# Editing an antibody Fv against a DUF1161 domain-containing protein

The binder covers the end of a helix, the loop that follows it and the neighbouring strands of its target, a DUF1161 domain-containing protein.

Target sequence: MKKLVLAAALLSLAGTTLAAGKPCEELKSEIAAKIDANGATHYSLEVVDKGAAADGKVVGSCEAGTKEIVYKRG

Starting binder: VH: QVQLVQSGAEVKKPGSSVKVSCKASGYTSSDPGFSWVRQAPGQGLEYLGYILPFMDVTNYNDKFKGRVTITADKSTSTAYMELSSLRSEDTAVYYCARNEEKSKGGGIAVWGQGTMVTVSS VL: DVVMTQSPLSLPVTLGQPASISCRSSQSLLDSNGDNLLYWFQQRPGQSPRRLIYKASNRDSGVPDRFSGSGSGTDFTLKISRVEAEDVGVYYCMQSLGEFDTFGQGTKLEIK

Backbone model:
């Protein structure tokens, strides 16, 4: 009984973690793949704390909204 | 086999605006990025800007910031370029272009047929 | 802005002879991956531009092997080993390293 409850709790935590927010490195990789498929040649993607972008454009939100991904060309 | 088809020629008066469309057709697995380039009669190519529709990102040539707006409609695979406060020196052929994916070279690869915009009083 | 400078601006060539076009950038076009973000386009009279060369030296699909690109950093060259009548037109270099793309002035190739 305790092992089954623990296994269900671990699956719930894993599922809750995925549902609550995507890891920033996973989202960054997905955004990079789309940018590359669209043929942009020279850009950067940077993970920053929410609201910390000084320049560039916010193109993603990750870690349950606590972090942002910032795009810059050039 | 990607093709870019642009809207027809336009004649405009100084001070007005023009909006040129560019429809992409052919197979693609992503939201294509669009570049816009112009060429005044007898002159060279001049880059206007670029849009990545899937994340609504634009980059403009500083010369045209404030006068050029590039947009896209993902549902129709169509990009638009609007140039405002037109002057006679804006008379040109306006091209849309599509970048090629990075693994196949990146950068501008495919061009539309061009749209002649004439600005005259 | 990255400034691209082409020479010559006018290039009269005898059929069957080689042609060489120079392109210089105001800053290095070498990116962190070791790629030179320099592209060559051909525009035949009355037509849209056509890409010939990507990343300085790679010939695009369907481009005859008489076209070649070379160079690195700030100095680049497009060569046509043997000019044919269909090569008449204007040739442009373009950089794609900066915030936005910029073109050279163009080189008009004519048969003399």
């Amino acid at each position: 009984m305790k092992k089954l409850v623990l296994a269900a709790a671990l699956l719930s935590l894993a599922g809750t973690t995925l549902a609550a927010g995507k890891p920033c490195e996973e989202l960054k990789s997905e955004i990079a793949a789309k940018i590359d498929a669209n043929g942009a040649t020279h850009y950067s993607l940077e993970v920053v704390d929410k609201g910390a972008a000084a320049d560039g454009k916010v193109v993603g939100s990750c870690e349950a909204g606590t972090k942002e991904i910032v795009y810059k060309r050039g | 086999q990607v093709q870019l088809v642009q809207s027809g020629a336009e004649v405009k008066k100084p001070g007005s605006s023009v909006k040129v469309s560019c429809k992409a057709s052919g197979y693609t697995s992503s939201d294509p990025g669009f570049s816009w380039v112009r060429q005044a009669p007898g002159q060279g190519l001049e880059y206007l800007g670029y849009i990545l529709p899937f994340m609504d990102v634009t980059n403009y040539n500083d010369k045209f910031k404030g006068r050029v707006t590039i947009t896209a409609d993902k549902s129709t695979s169509t990009a638009y370029m609007e140039l405002s406060s037109l002057r006679s020196e804006d008379t040109a052929v306006y091209y849309c272009a599509r970048n090629e994916e990075k693994s196949k070279g990146g950068g501008i690869a495919v061009w539309g047929q061009g749209t002649m915009v004439t600005v005259s009083s | 802005d990255v400034v691209m400078t082409q020479s010559p601006l006018s290039l009269p060539v005898t059929l069957g002879q080689p042609a060489s076009i120079s392109c210089r950038s105001s800053q290095s076009l070498l990116d962190s991956n070791g790629d030179n973000l320099l592209y060559w386009f051909q525009q035949r009279p009355g037509q849209s531009p056509r890409r010939l060369i990507y990343k300085a030296s790679n010939r695009d699909s369907g481009v005859p092997d008489r076209f070649s690109g070379s160079g690195s950093g700030t100095d680049f060259t497009l060569k046509i080993s043997r000019v044919e009548a269909e090569d008449v037109g204007v040739y442009y270099c373009m950089q794609s390293l900066g915030e936005f793309d910029t073109f050279g002035q163009g080189t008009k190739l004519e048969i003399k």

All structures and outcomes here are computed predictions, not measurements. Numbering is sequential along each chain, and binder residues are marked heavy or light. Each candidate is compared with the parent sequence, the best design up to that point.

## Light L97F

The light L97F variant is predicted to gain affinity and becomes the parent sequence. In CDR-L3, both leucine and phenylalanine rest against target His42 and hydrogen-bond to it through their backbone. An aromatic ring may simply fit the flat histidine better.

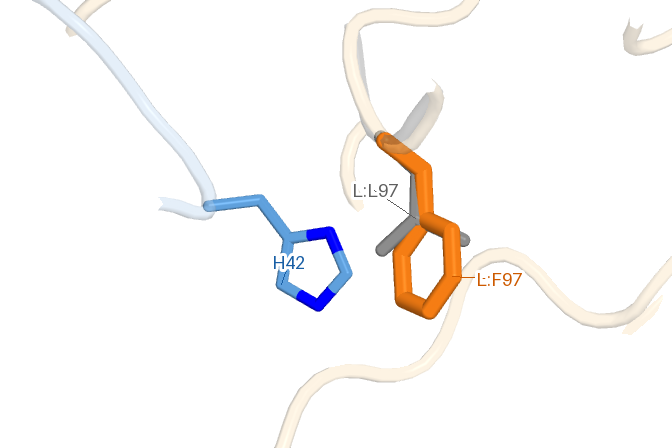
Light L97F beside target His42, with the old side chain gray, the new one orange and target residues blue. Here and below, any dashes link polar atoms that lie close in one sampled model; the text goes by what most predictions agree on, which may be fewer bonds.

## Light G98D

Light G98D is affinity-neutral in the modelled complex and is not kept. Like glycine, aspartate only grazes target Arg73 and Gly74, so its charge finds no salt bridge.

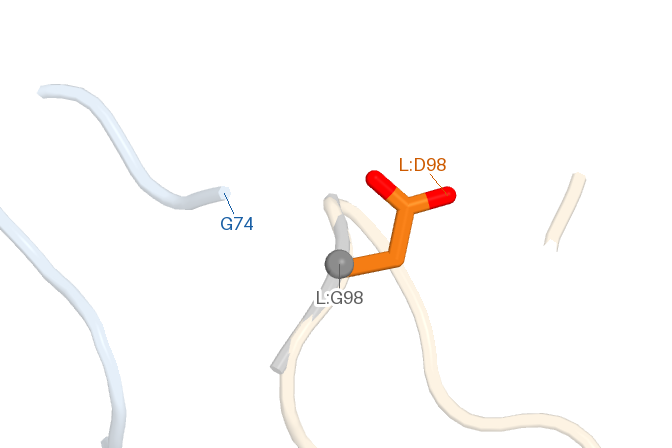
Light G98D near target Gly74.

## Heavy M55N

With heavy M55N, the target is predicted to be engaged about as well as by the parent sequence, which stays. This CDR-H2 methionine lies against target Ile35, Val59 and Tyr71, whereas asparagine hardly reaches the surface. New contacts, including heavy Phe54 with target Ile31, may compensate.

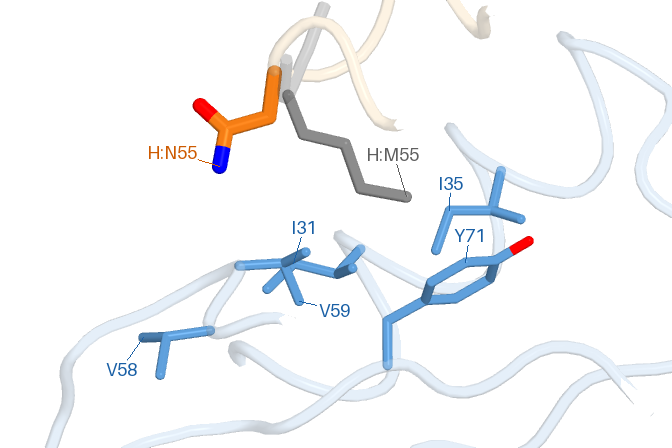
Heavy M55N with target Ile35, Val59 and Tyr71.

## Heavy V57M and light E99Y

The candidate combining heavy V57M and light E99Y is expected to bind less tightly and is dropped. Methionine retains valine's contacts with target Lys57 and Tyr71, while light position 99 remains peripheral. Heavy Met55 loses target Tyr71, but neither edit can be blamed alone.

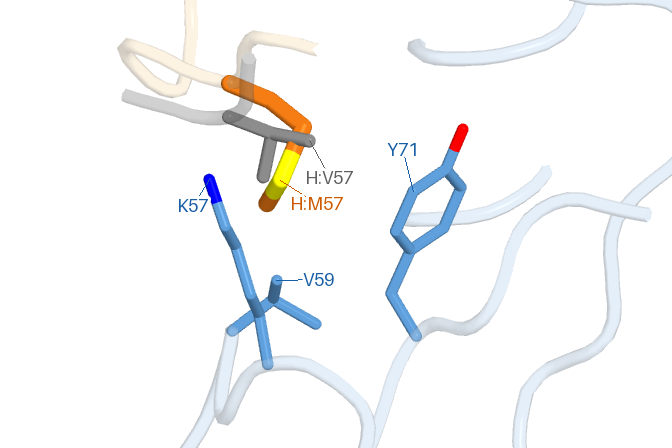
Heavy V57M with target Lys57, Val59 and Tyr71.

## Heavy G33R

The heavy G33R variant loses predicted affinity and is set aside. The CDR-H1 glycine just brushes target Asn38, while arginine hydrogen-bonds to the backbone of target Gly39. The binder shifts, perhaps to accommodate the bulk, and gives up packing against target Ala37, Asn38 and Gly39.

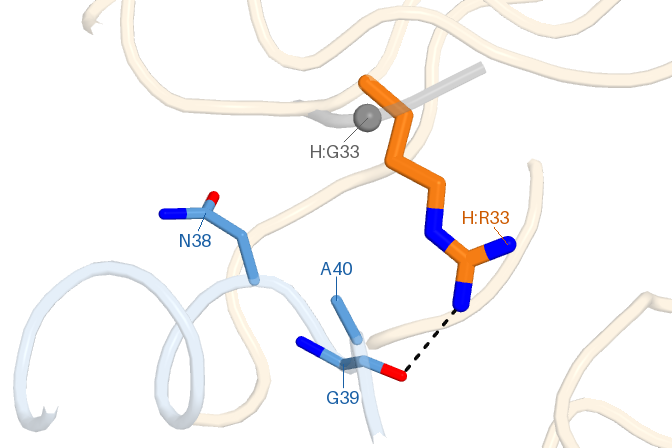
Heavy G33R with target Asn38, Gly39 and Ala40.

## Heavy F54P

Heavy F54P is computed to be an affinity-reducing edit and is discarded. Phenylalanine covers target Lys34 and Ile35, whereas proline meets only target Asn38. The helix probably benefits from the larger hydrophobic cover.

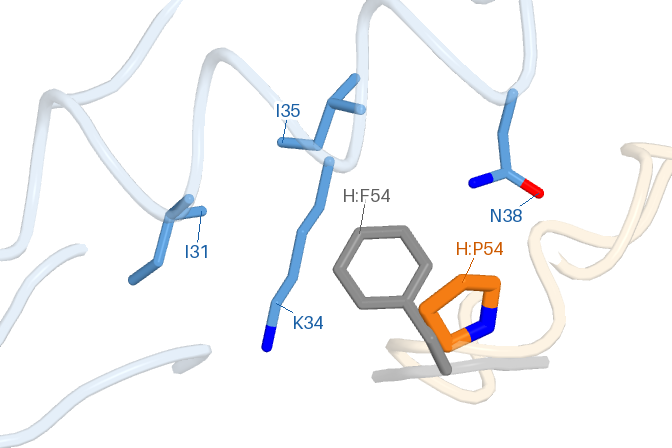
Heavy F54P with target Lys34, Ile35 and Asn38.

## Heavy G106K and light G98W

With heavy G106K and light G98W, predicted engagement is far worse, and neither is kept. The heavy glycine sits near target Gly39 and Thr41, the light one near target Arg73 and Gly74. Crowding is plausible, but the candidate cannot be placed reliably on the target, so contacts offer no explanation.

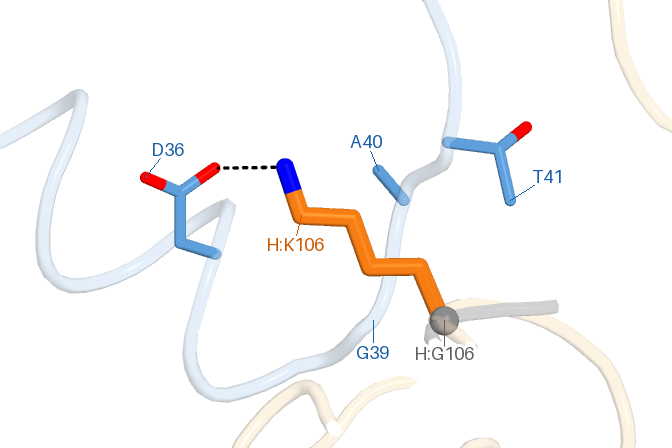
Heavy G106K with target Asp36, Gly39 and Thr41.

## Heavy D31P

The heavy D31P variant is expected to bind about as tightly as the parent sequence, which is retained. Both residues make only marginal contact with target Asn38, suggesting that this CDR-H1 side chain contributes little.

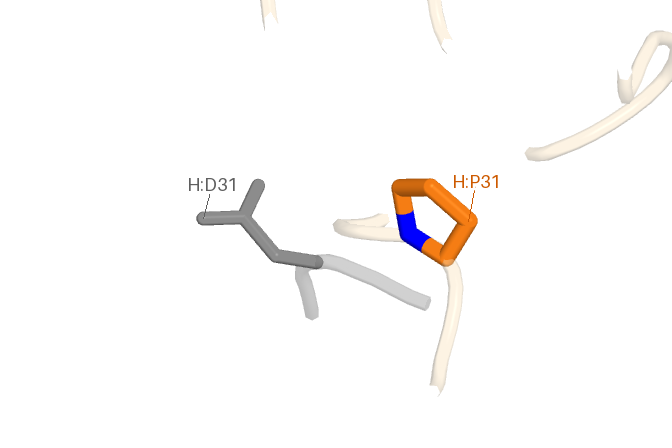
Heavy D31P, with the old binder laid onto the new pose.

## Heavy N99L and light S96G

The candidate with heavy N99L and light S96G gains predicted affinity, and both edits pass into the parent sequence. In CDR-H3, leucine still lies against target Gly39 but lacks asparagine's hydrogen bond to its backbone. Light Gly96 gives up serine's side-chain bonds to target Thr41 and Arg73, yet holds both through its backbone. This comparison alone cannot apportion the credit.

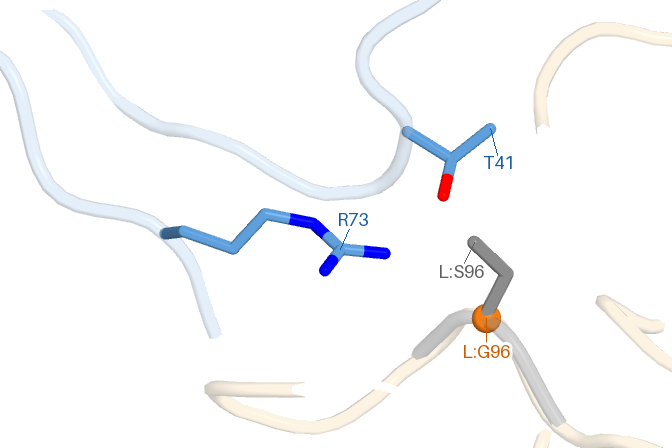
Light S96G with target Thr41 and Arg73, the old binder laid onto the new pose.

## Heavy V57I

Heavy V57I is affinity-enhancing in the modelled complex and is carried forward. Valine touches target Lys57 and Tyr71, and isoleucine also reaches target Ile35 and Val59. Its extra carbon appears to fill a hydrophobic space between helix and strands while preserving valine's branched shape.

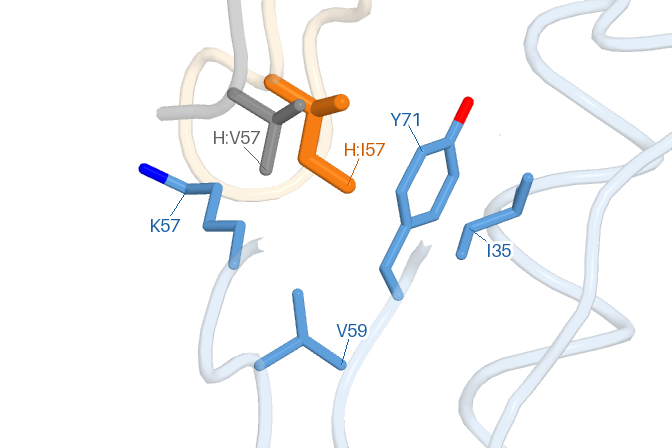
Heavy V57I with target Ile35, Lys57, Val59 and Tyr71.

## Light G96S

With light G96S, the target is predicted to be engaged about equally well, so glycine stays. The restored hydroxyl bonds to target Thr41 and Arg73, which glycine holds by its backbone. This neutral reversal suggests that heavy N99L supplies the gain in the earlier pair.

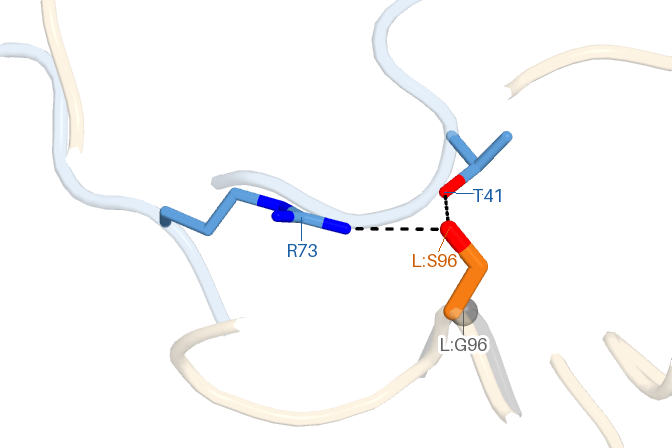
Light G96S with target Thr41 and Arg73.

## Heavy G33Q

The heavy G33Q variant is expected to bind far less tightly and is rejected. In the current parent sequence, glycine shares a backbone-to-backbone hydrogen bond with target Asn38. Glutamine loses it, and heavy Leu52 and Pro53 also lose contact with that asparagine. The side chain probably obstructs a close approach.

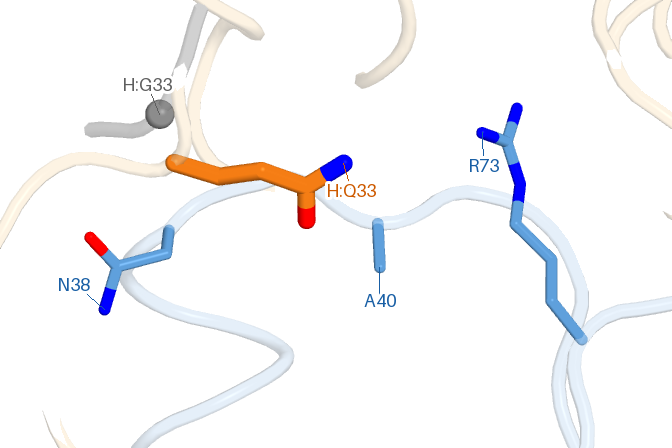
Heavy G33Q with target Asn38, Ala40 and Arg73.

## Heavy G33S

The heavy G33S variant loses predicted affinity and is not kept. Serine makes its own hydrogen bonds to target Asn38, but glycine's backbone pairing disappears, as does the bond from heavy Asp31. Even a small side chain seems to disturb this arrangement.

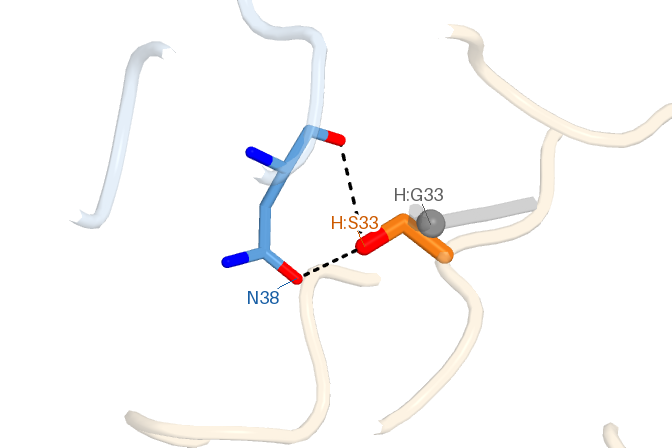
Heavy G33S beside target Asn38.

## Heavy P53H

Heavy P53H is computed to reduce affinity, so proline stays. Proline rests against target Asn38, which histidine scarcely reaches, and neighbouring heavy Phe54 loses target Ile31, Ile35 and Val59. The rigid proline may shape CDR-H2 so that the phenylalanine meets this patch.

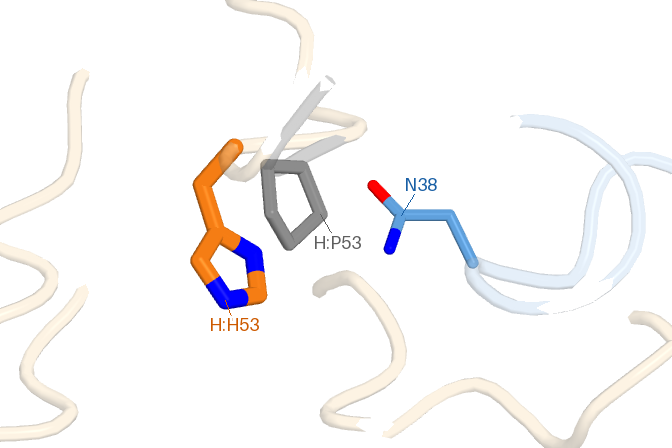
Heavy P53H beside target Asn38, the old binder laid onto the new pose.

## Heavy Y50W

With heavy Y50W, modelled engagement is far worse, and the edit is dropped. The CDR-H2 tyrosine hydrogen-bonds to target Tyr71 and lies against target Arg73. Tryptophan keeps the arginine contact and adds target Ala40 but loses the bond. Its bulk may also displace the loop, since heavy Phe54 loses target Ile31 and Val59.

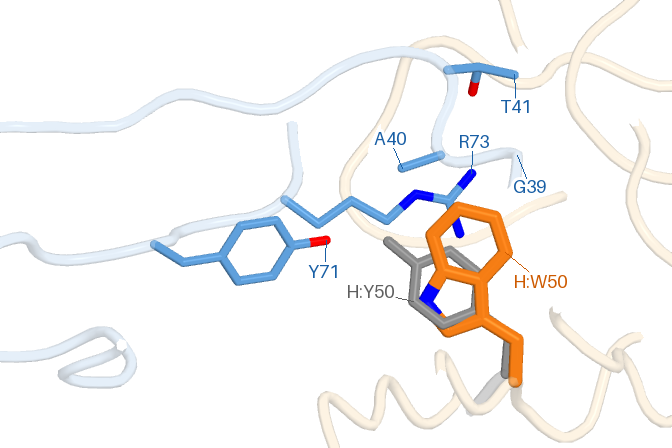
Heavy Y50W with target Ala40, Tyr71 and Arg73.

## Heavy L52I

The heavy L52I variant is predicted to bind less tightly and is set aside. Isoleucine keeps leucine's contact with target Asn38 and adds target Ala40, so local contacts do not explain the decline. Farther away, heavy Lys102 and light Leu37 lose their packing against target Thr41.

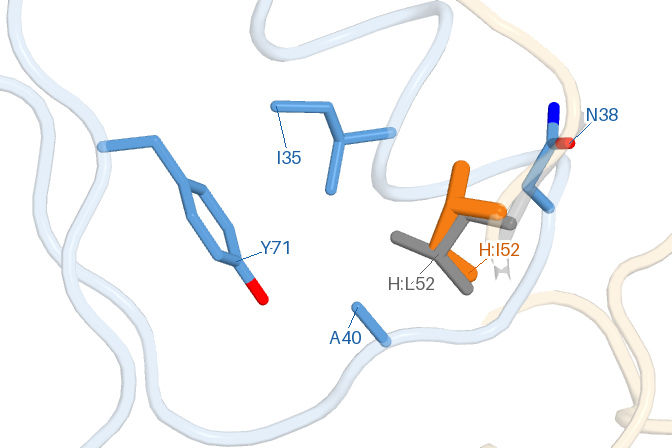
Heavy L52I with target Ile35, Asn38, Ala40 and Tyr71.

## Heavy E101A

The heavy E101A variant loses predicted affinity, and glutamate stays. Both residues touch target Ala37 from CDR-H3. The cost may be indirect, because heavy Asp31 and Pro53 lose their hold on target Asn38.

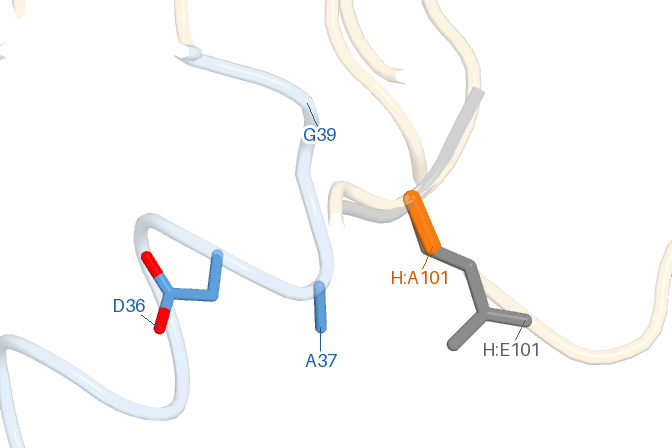
Heavy E101A with target Asp36, Ala37 and Gly39.

## Heavy V57I and N99L with light S96G and L97F

The best design carries these four edits and is predicted to bind far better than the starting binder.

Final sequence: VH: QVQLVQSGAEVKKPGSSVKVSCKASGYTSSDPGFSWVRQAPGQGLEYLGYILPFMDITNYNDKFKGRVTITADKSTSTAYMELSSLRSEDTAVYYCARLEEKSKGGGIAVWGQGTMVTVSS VL: DVVMTQSPLSLPVTLGQPASISCRSSQSLLDSNGDNLLYWFQQRPGQSPRRLIYKASNRDSGVPDRFSGSGSGTDFTLKISRVEAEDVGVYYCMQGFGEFDTFGQGTKLEIK

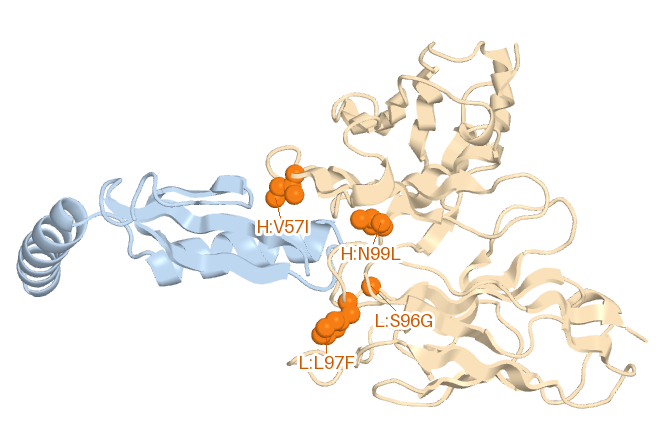
The whole final complex, with the target pale blue, the binder pale orange and side chains that differ from the start as orange spheres.

## What the target wants from a binder

The predictions favor hydrophobic cover over target Ile31, Ile35, Val59 and Tyr71, supplied by an aromatic heavy Phe54 and a branched heavy Ile57. Around target Asn38, they favor a close backbone approach by heavy Gly33, supported by heavy Leu52 and Pro53. Nearby, heavy Glu101 is preferred to alanine, and a nonpolar heavy Leu99 appears to suit target Gly39.

Target His42 is better served by an aromatic light Phe97 than by leucine. Heavy Tyr50 offers a hydrogen bond to target Tyr71 and a ring to target Arg73, which also forms a salt bridge with light Asp101, a position not varied here. Heavy positions 31 and 55 and light positions 96 and 98 each tolerate at least one alternative.

The predictions argue against adding a side chain at heavy position 33, enlarging heavy Tyr50, reshaping heavy positions 52 to 54, or placing bulky residues at heavy 106 and light 98 together. They favor modest gains in hydrophobic fit that leave the backbone hydrogen bonds to the target's helix end and loop intact.